Antibody variants against the S4 domain of a tyrosine-tRNA ligase

The target is the S4 RNA-binding domain of Staphylococcus aureus tyrosine-tRNA ligase: TNIVEVLIETGISPSKRQAREDVNNGAIYINGERQQDVNYALAPEDKIDGEFTIIRRGKKKYFMVNYQ

The starting binder is an antibody Fv: VH: EVQLVESGGGLVQPGGSLRLSCAASGFTFSDFYMNWVRQAPGKGLEWVGEISTKRSKSTTHYAESVKGRFTISRDDSKNSLYLQMNSLKTEDTAVYYCARFPLKHEGINNEDLRKEPWGQGTTVTVSS VL: DIVMTQTPLSLSVTPGQPASISCKSSQSLQDKKGTNFLNWVLQKPGQSPQRLIYEASNRDSGVPDRFSGSGSGTDFTLKISRVEAEDVGVYYCMQSYDLITFGQGTKLEIK

Structure prediction before any mutation:
């Protein structure tokens, strides 16, 4: 699933235009690692124990994305 | 006072090229996404494209009608936005506006996010 | 791309009478918090466009309260409660949820 779609579906970003900015601006971290490719698709290795991913937006806002 | 002033419009033959400029003043230009919008004679507004900030790697997006032919760039040291138009067609005839459409990111206060300045436009005519 | 459809494309209104313009989008413009990424823009004769309404219903500074925006999701309306001569021009809805797109415009004239 594409990173922009994940940000929209979870509500981390309010619009596709804003989601692209958040990724391009370097504000998005997936399990602690910065992601700046708006075309990035989340991979199985982005899931901790196959169950969740931790996404940070900016310096202080952490979100847990649960797949189950 | 926030101002955007376009220039570089003129008459050009089909297949030709033209470069438009937009001079910005009254705000910290480097902090903002910038946009081009055009309006063909007697027609509505059409978004042409956008360019992000340097921090966001100056990424660009374009309307399908101009993709591959137009290139947006910026020079923050000159507070200037550019539109390079290549392979021009008669349907590219329009008044071209630069505009600042709001997008939230770090360093932009709420008052600036609510402002939407437009330039006065520059006319491009593509004709034999 | 999100398609924006305005109706009517033209209005002729007696001064003092109301006007209403509809805008429909091909997909929702609303986020999970209820914010709608829909603006209304007016272009007066011989002038550059200027925004009137942002986020579907918030008037910009200096816009008279006879202008009101409403709607959510895919259906939006701009109303002018009492049209004045200075209101003539072309009204556009504009979405900023994705790549920016405009409606076709609605020309408002005084009869």
């Amino acid at each position: 699933t594409n990173i922009v779609e994940v940000l929209i579906e979870t509500g981390i970003s309010p619009s596709k235009r804003q989601a692209r900015e958040d990724v391009n601006n370097g504000a998005i971290y997936i399990n602690g690692e910065r992601q700046q490719d708006v075309n990035y698709a989340l991979a199985p290795e982005d899931k901790i124990d196959g169950e969740f991913t931790i996404i940070r937006r900016g310096k202080k806002k952490y979100f847990m994305v649960n797949y189950q | 006072e926030v101002q955007l002033v376009e220039s570089g419009g003129g008459l050009v033959q089909p297949g030709g090229s033209l470069r438009l400029s937009c001079a910005a003043s009254g705000f910290t230009f480097s902090d903002f996404y910038m946009n081009w919008v055009r309006q063909a004679p007697g027609k509505g507004l059409e978004w042409v494209g956008e360019i992000s900030t340097k921090r966001s790697k100056s990424t660009t997006h374009y309307a399908e009608s101009v993709k591959g032919r137009f290139t947006i760039s910026r020079d923050d040291s000159k507070n200037s936005l550019y539109l390079q138009m290549n392979s021009l067609k008669t349907e590219d005839t329009a008044v071209y506006y630069c505009a600042r459409f709001p997008l939230k990111h770090e360093g932009i206060n709420n008052e600036d996010l609510r402002k939407e300045p437009w330039g006065q436009g520059t006319t491009v005519t593509v004709s034999s | 791309d999100i398609v924006m459809t305005q109706t009517p494309l033209s209005l002729s209104v007696t001064p003092g009478q109301p006007a209403s313009i509809s805008c429909k989008s091909s997909q929702s413009l609303q986020d999970k918090k209820g914010t709608n990424f829909l603006n209304w823009v007016l272009q007066k004769p011989g002038q550059s466009p200027q925004r009137l309404i942002y986020e579907a219903s918030n008037r910009d500074s200096g816009v008279p309260d006879r202008f009101s925006g409403s709607g959510s999701g895919t259906d939006f309306t701009l109303k002018i409660s009492r049209v004045e001569a200075e209101d003539v021009g072309v009204y556009y809805c504009m979405q900023s949820y994705d790549l920016i797109t405009f409606g076709q415009g609605t020309k408002l004239e005084i009869k």

Heavy-chain residues carry the prefix H:, light-chain residues L:, and target residues no prefix. Numbering runs sequentially along each chain and follows no antibody scheme. All structures and binding effects here are computed, not measured.

The site centers on a charged, polar helical stretch that presents K16, R17, Q18, R20, E21, N24 and N25, next to a loop bearing G11, P14 and S15. At the start, H:E50 forms a salt bridge with R17, L:D98 forms one with R20, and H:Y33 hydrogen-bonds to E21.

The first design makes two swaps, H:K57R in CDR-H2 and L:D31S in CDR-L1. The lysine only grazes Q36, and the aspartate rests against P14. The binder's predicted grip is greatly tightened, and this becomes the running best. H:R57 packs against Q36 and hydrogen-bonds to its backbone, while L:S31 stays on P14. Arginine's longer reach may explain the gain, but neither swap is tested alone.

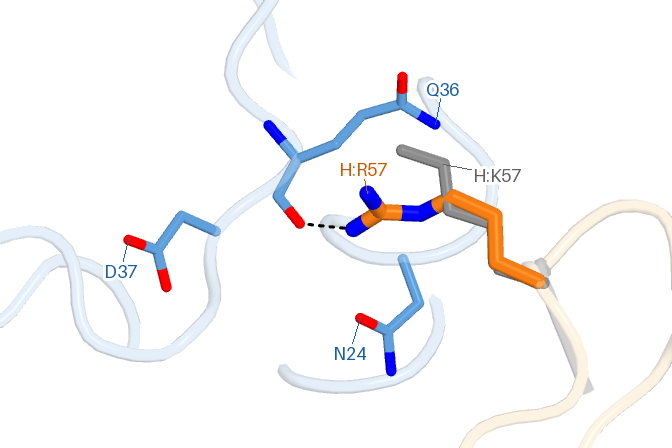
H:K57R near N24, Q36 and D37, with the old side chain gray, the new one orange and target residues blue. Each close-up shows one of several predicted models, with close polar atoms joined by dashes; some don't hold up in repeat predictions, and the text doesn't count them.

Next, H:T59Y replaces a CDR-H2 threonine that hydrogen-bonds to N24. The model suggests that affinity is slightly higher than before, and the swap is carried forward. The tyrosine lies against N24, so a broad ring may be worth a little more here than the small polar contact.

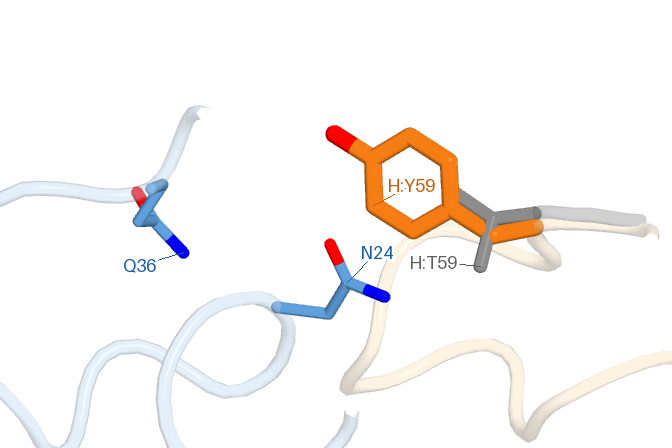
H:T59Y with target residues N24 and Q36.

H:R57Y exchanges the arginine that hydrogen-bonds to Q36 for an aromatic ring. What this does to predicted binding is weaken it, so the arginine stays. The tyrosine packs against Q36 and D37 without that bond. Polar contacts appear elsewhere in CDR-H2, but H:S56 loses its bond to E21, and the losses apparently outweigh the gains.

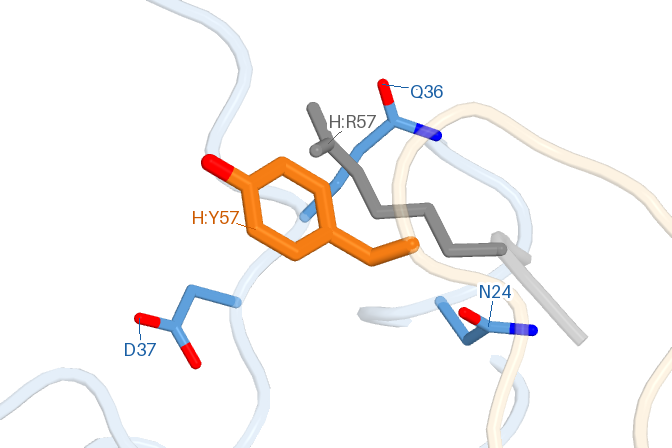
H:R57Y near N24, Q36 and D37, with the old binder laid onto the new pose.

In CDR-L3, L:Y97W replaces a tyrosine that packs against S15 and K16 and makes backbone-to-backbone hydrogen bonds with K16 and R17. Following the swap, modelled binding is reduced, and the running best stands. Tryptophan keeps the backbone bonds but packs against I8, P14 and S15, leaving K16. The larger ring probably fits this spot less well.

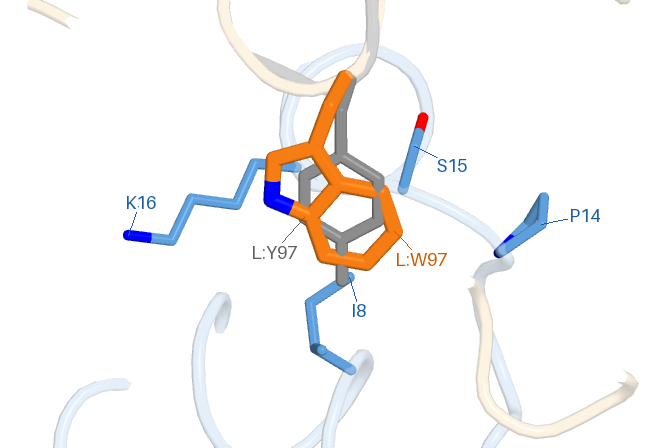
L:Y97W beside I8, P14, S15 and K16.

The next design pairs H:K104R with L:S96T. The CDR-H3 lysine bonds to Q18 through its backbone, and the serine only brushes S15 and R17. If these swaps go ahead, the running best is expected to be roughly matched, and neither is kept. The contacts persist, as one would expect of a backbone bond, although H:R104 now sits near the like charge of the target's R57.

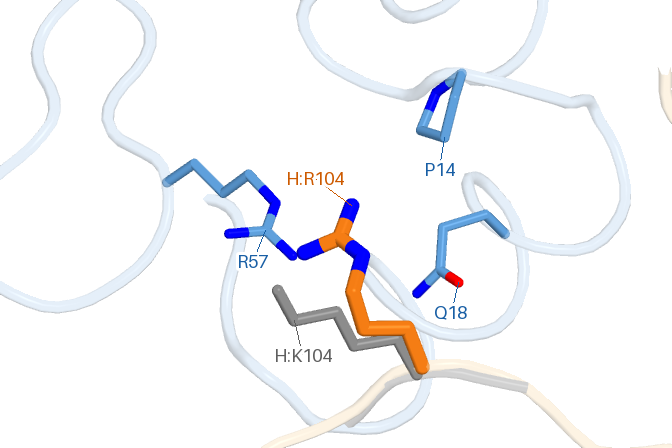
H:K104R with target residues P14, Q18 and R57.

The binder is next altered by L:Y97L, which takes away the ring lying on S15 and K16. Its computed grip is thereby greatly loosened, and the tyrosine stays. Leucine retains the backbone bonds and the S15 contact but not the packing on K16, and L:K32 stops packing against E9. Both replacements give up K16 packing, which suggests that tyrosine's particular shape matters.

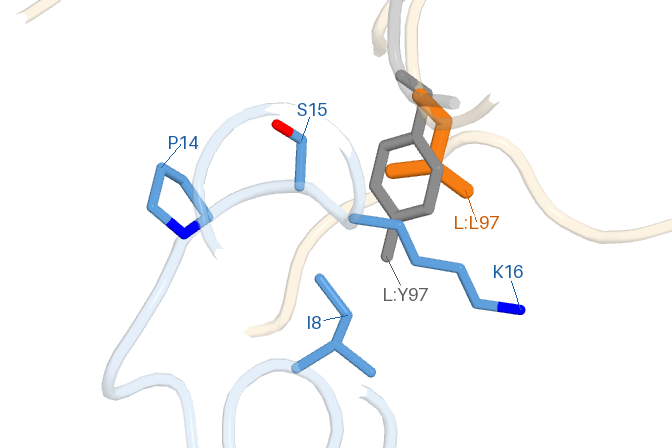
L:Y97L beside I8, P14, S15 and K16.

L:L99D puts an acid where a CDR-L3 leucine just reaches R20. The model leaves affinity about where it was, and the swap is not kept. The aspartate forms a salt bridge with R20, and H:Y59 gains contacts with R20 and V38. Since L:D98 already pairs with R20, a second acid may only repay the cost of shedding its water.

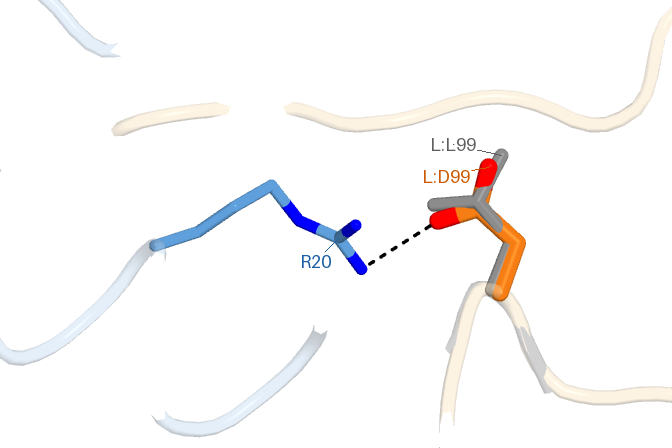
L:L99D with target residue R20.

H:S56H enlarges a CDR-H2 serine that hydrogen-bonds to E21 and sits against N24. Its predicted effect is to weaken binding, so the serine stays. Histidine instead packs against N25 and bonds to both its side chain and its backbone. These bonds seem a poor trade for a compact hydroxyl paired with charged E21.

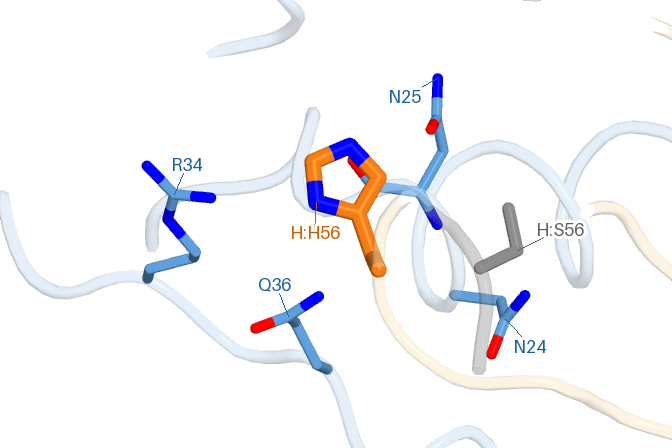
H:S56H near N24, N25, R34 and Q36, with the old binder laid onto the new pose.

H:N110D changes a CDR-H3 residue that has no lasting contact with the target. Following the swap, computed binding is essentially unaltered, and the running best stands. The aspartate finds no steady partner either, which probably explains the result despite some shifted contacts elsewhere.

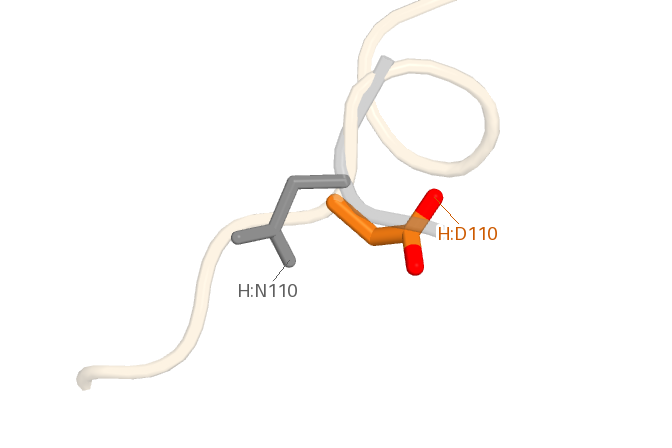
H:N110D, with no target residue close enough to be drawn.

H:H105A and L:I100P come together, replacing a histidine that leans on E21 and an isoleucine that now only skims R17. With both in place, the running best is predicted to be about matched, and neither is adopted. Alanine hardly reaches E21, proline still skims R17, and H:F101 loses its backbone bond to R17. New contacts from H:Y59 to N24 and from L:L99 to R20 may compensate.

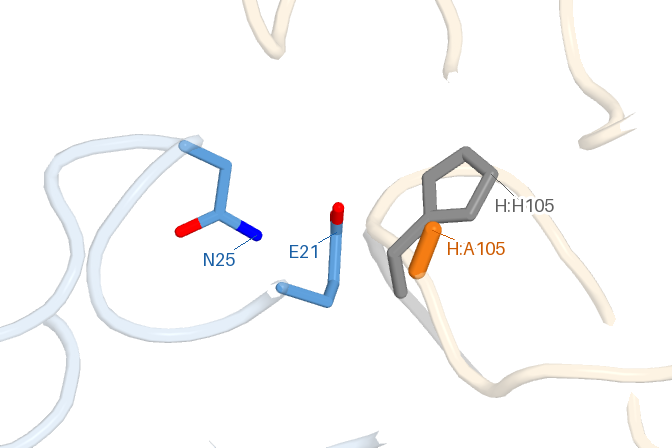
H:H105A beside E21 and N25.

The binder is then altered by L:I100Q alone, at that same light contact with R17. Its predicted grip is loosened, so the isoleucine stays. Glutamine packs against R17 and hydrogen-bonds to it, and further contacts form elsewhere. The contacts do not explain this loss.

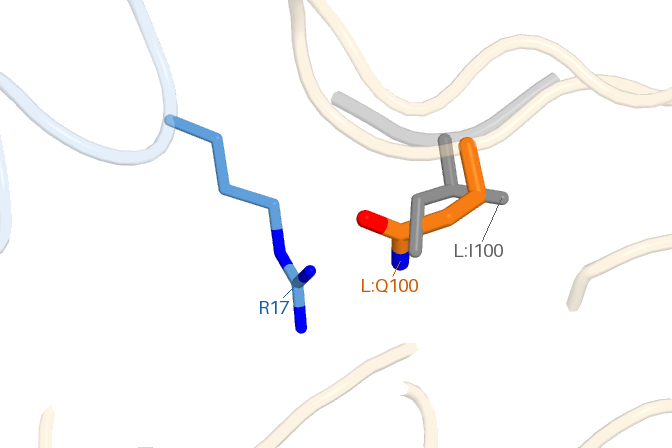
L:I100Q with target residue R17.

H:F101K replaces a CDR-H3 phenylalanine whose backbone bonds to R17. The model suggests that affinity is far lower than before, and the swap is dropped. The complex cannot be placed reliably, so its contacts are unknown. Possibly the ring supports the loop's shape, or a positive charge is unwelcome near R17.

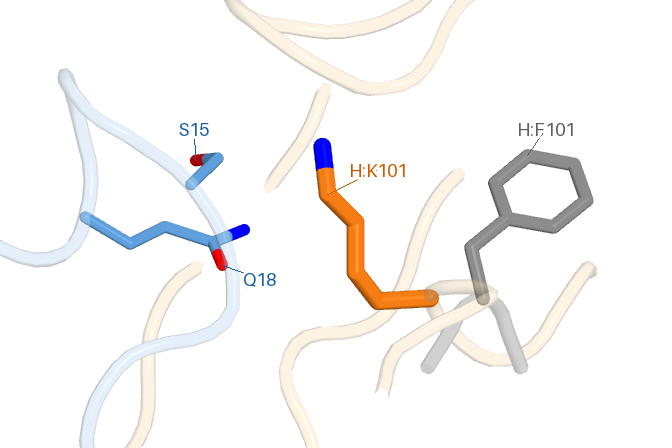
H:F101K near S15 and Q18, with the old binder laid onto the new pose.

In CDR-L1, L:K32V shortens a lysine that lies along E9 and G11 and hydrogen-bonds to the backbone of E9. What this does to modelled binding is weaken it, and the lysine stays. Valine keeps only the packing against E9, and the bonds from H:S56 to E21 and from H:F101 to R17 also disappear. Lysine's length and amino group probably both contribute.

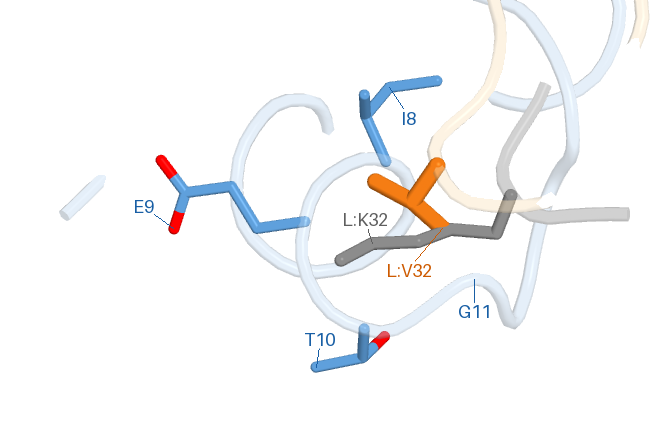
L:K32V beside I8, E9, T10 and G11.

Another design combines H:Y59T, removing the ring from N24, with H:L113D, at a CDR-H3 position without steady target contact. Following these swaps, predicted binding is about the same, and the running best stands. Threonine regains its bond to N24, H:D113 stays unengaged, and H:R55 and H:H105 pick up contacts with N25. Any advantage of tyrosine therefore looks small.

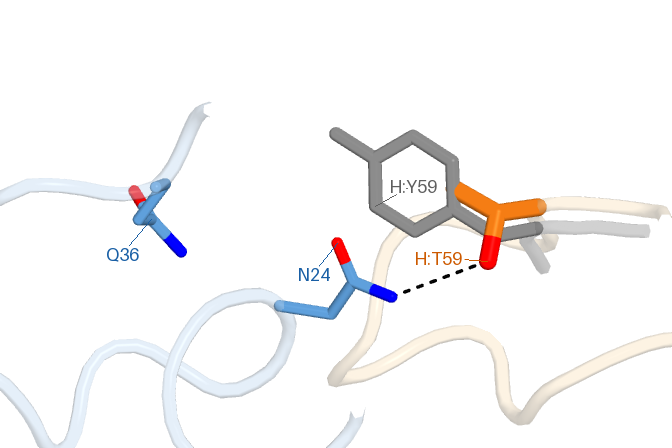
H:Y59T with target residues N24 and Q36.

H:L103V trims a CDR-H3 leucine nestled among R17, Q18 and E21. With this swap, the running best is predicted to be slightly outperformed, and the new design takes its place. Valine touches the same residues, while H:R55 gains packing against N25 and H:R57 a hydrogen bond to N24. The shorter side chain may let the heavy chain settle better against the helix.

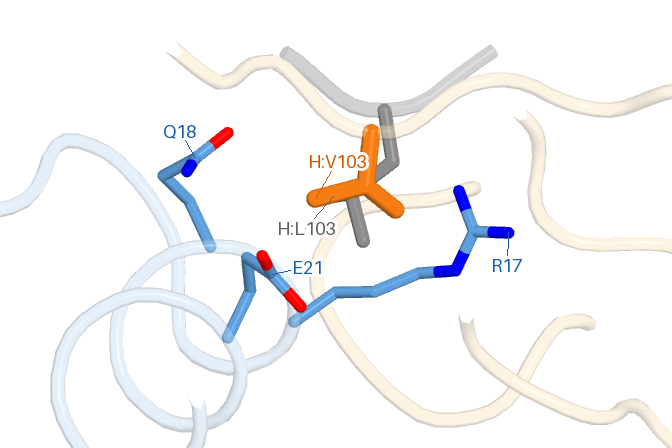
H:L103V among R17, Q18 and E21.

The binder is now altered by L:K32Y, again replacing the lysine that touches G11 and bonds to the E9 backbone. Its computed grip is slightly loosened, and the lysine stays. Tyrosine lies on G11, S13 and P14 instead, while H:R55 and H:R57 lose their packing on N25 and Q36. The ring's broad contact may partly offset the missing E9 bond, as valine cannot.

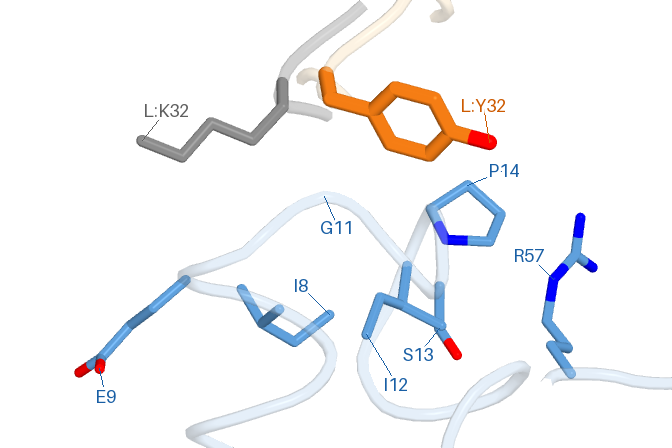
L:K32Y with target residues including E9, G11, S13 and P14.

H:Y59T is next paired with H:K104S, changing the tyrosine on N24 and the lysine whose backbone bonds to Q18. The model puts affinity lower than before, and neither swap is kept. Threonine bonds to N24 and serine preserves the Q18 bond. H:H105 gains contacts with P14 and Q18, but H:S56 comes off N25 and H:H61 off R20. That lost packing may matter, although the cost cannot be assigned to either swap alone.

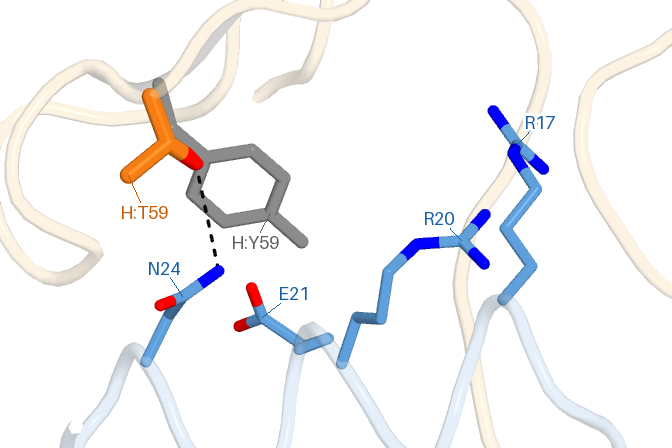
H:Y59T near R17, R20, E21 and N24.

The best design overall carries H:K57R, H:T59Y, H:L103V and L:D31S. It is predicted to bind far better than the start, with a confidently modelled interface. Its sequence is: VH: EVQLVESGGGLVQPGGSLRLSCAASGFTFSDFYMNWVRQAPGKGLEWVGEISTKRSRSYTHYAESVKGRFTISRDDSKNSLYLQMNSLKTEDTAVYYCARFPVKHEGINNEDLRKEPWGQGTTVTVSS VL: DIVMTQTPLSLSVTPGQPASISCKSSQSLQSKKGTNFLNWVLQKPGQSPQRLIYEASNRDSGVPDRFSGSGSGTDFTLKISRVEAEDVGVYYCMQSYDLITFGQGTKLEIK

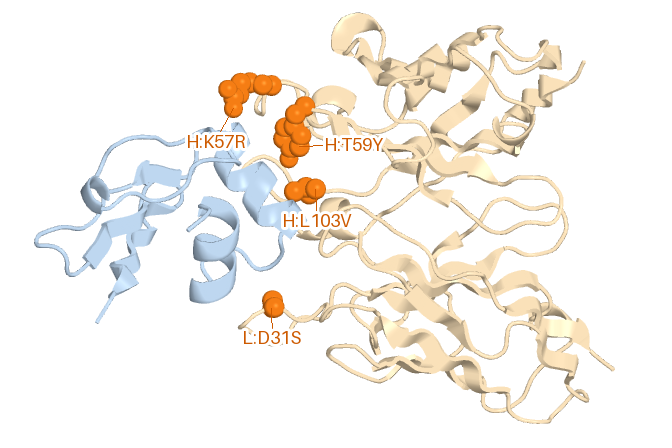
The whole final complex, with the target pale blue, the binder pale orange and the side chains that differ from the start as orange spheres.

The predictions favor a binder that meets the helix's charges with acids at H:50 and L:98, for R17 and R20, and with hydroxyls at H:33 and H:56, for E21. Of these, only H:56 is varied, and small serine beats histidine. The backbone of H:101, H:102 and H:104 holds R17 and Q18, with phenylalanine preferred at H:101 and compact valine narrowly preferred at H:103. Toward N24 and Q36, the model favors arginine at H:57 and, mildly, tyrosine at H:59. On the light chain it favors tyrosine at L:97, against S15 and K16, and lysine at L:32, reaching the E9 backbone, while L:S31 and L:F37 cover P14.

The same predictions argue most strongly against lysine at H:101 and leucine at L:97. They also disfavor tryptophan at L:97, glutamine at L:100, and swaps that give up the hydrogen bonds of H:R57 or L:K32. An added hydrogen bond or salt bridge does not by itself improve predicted binding, so weigh each new contact against what it displaces.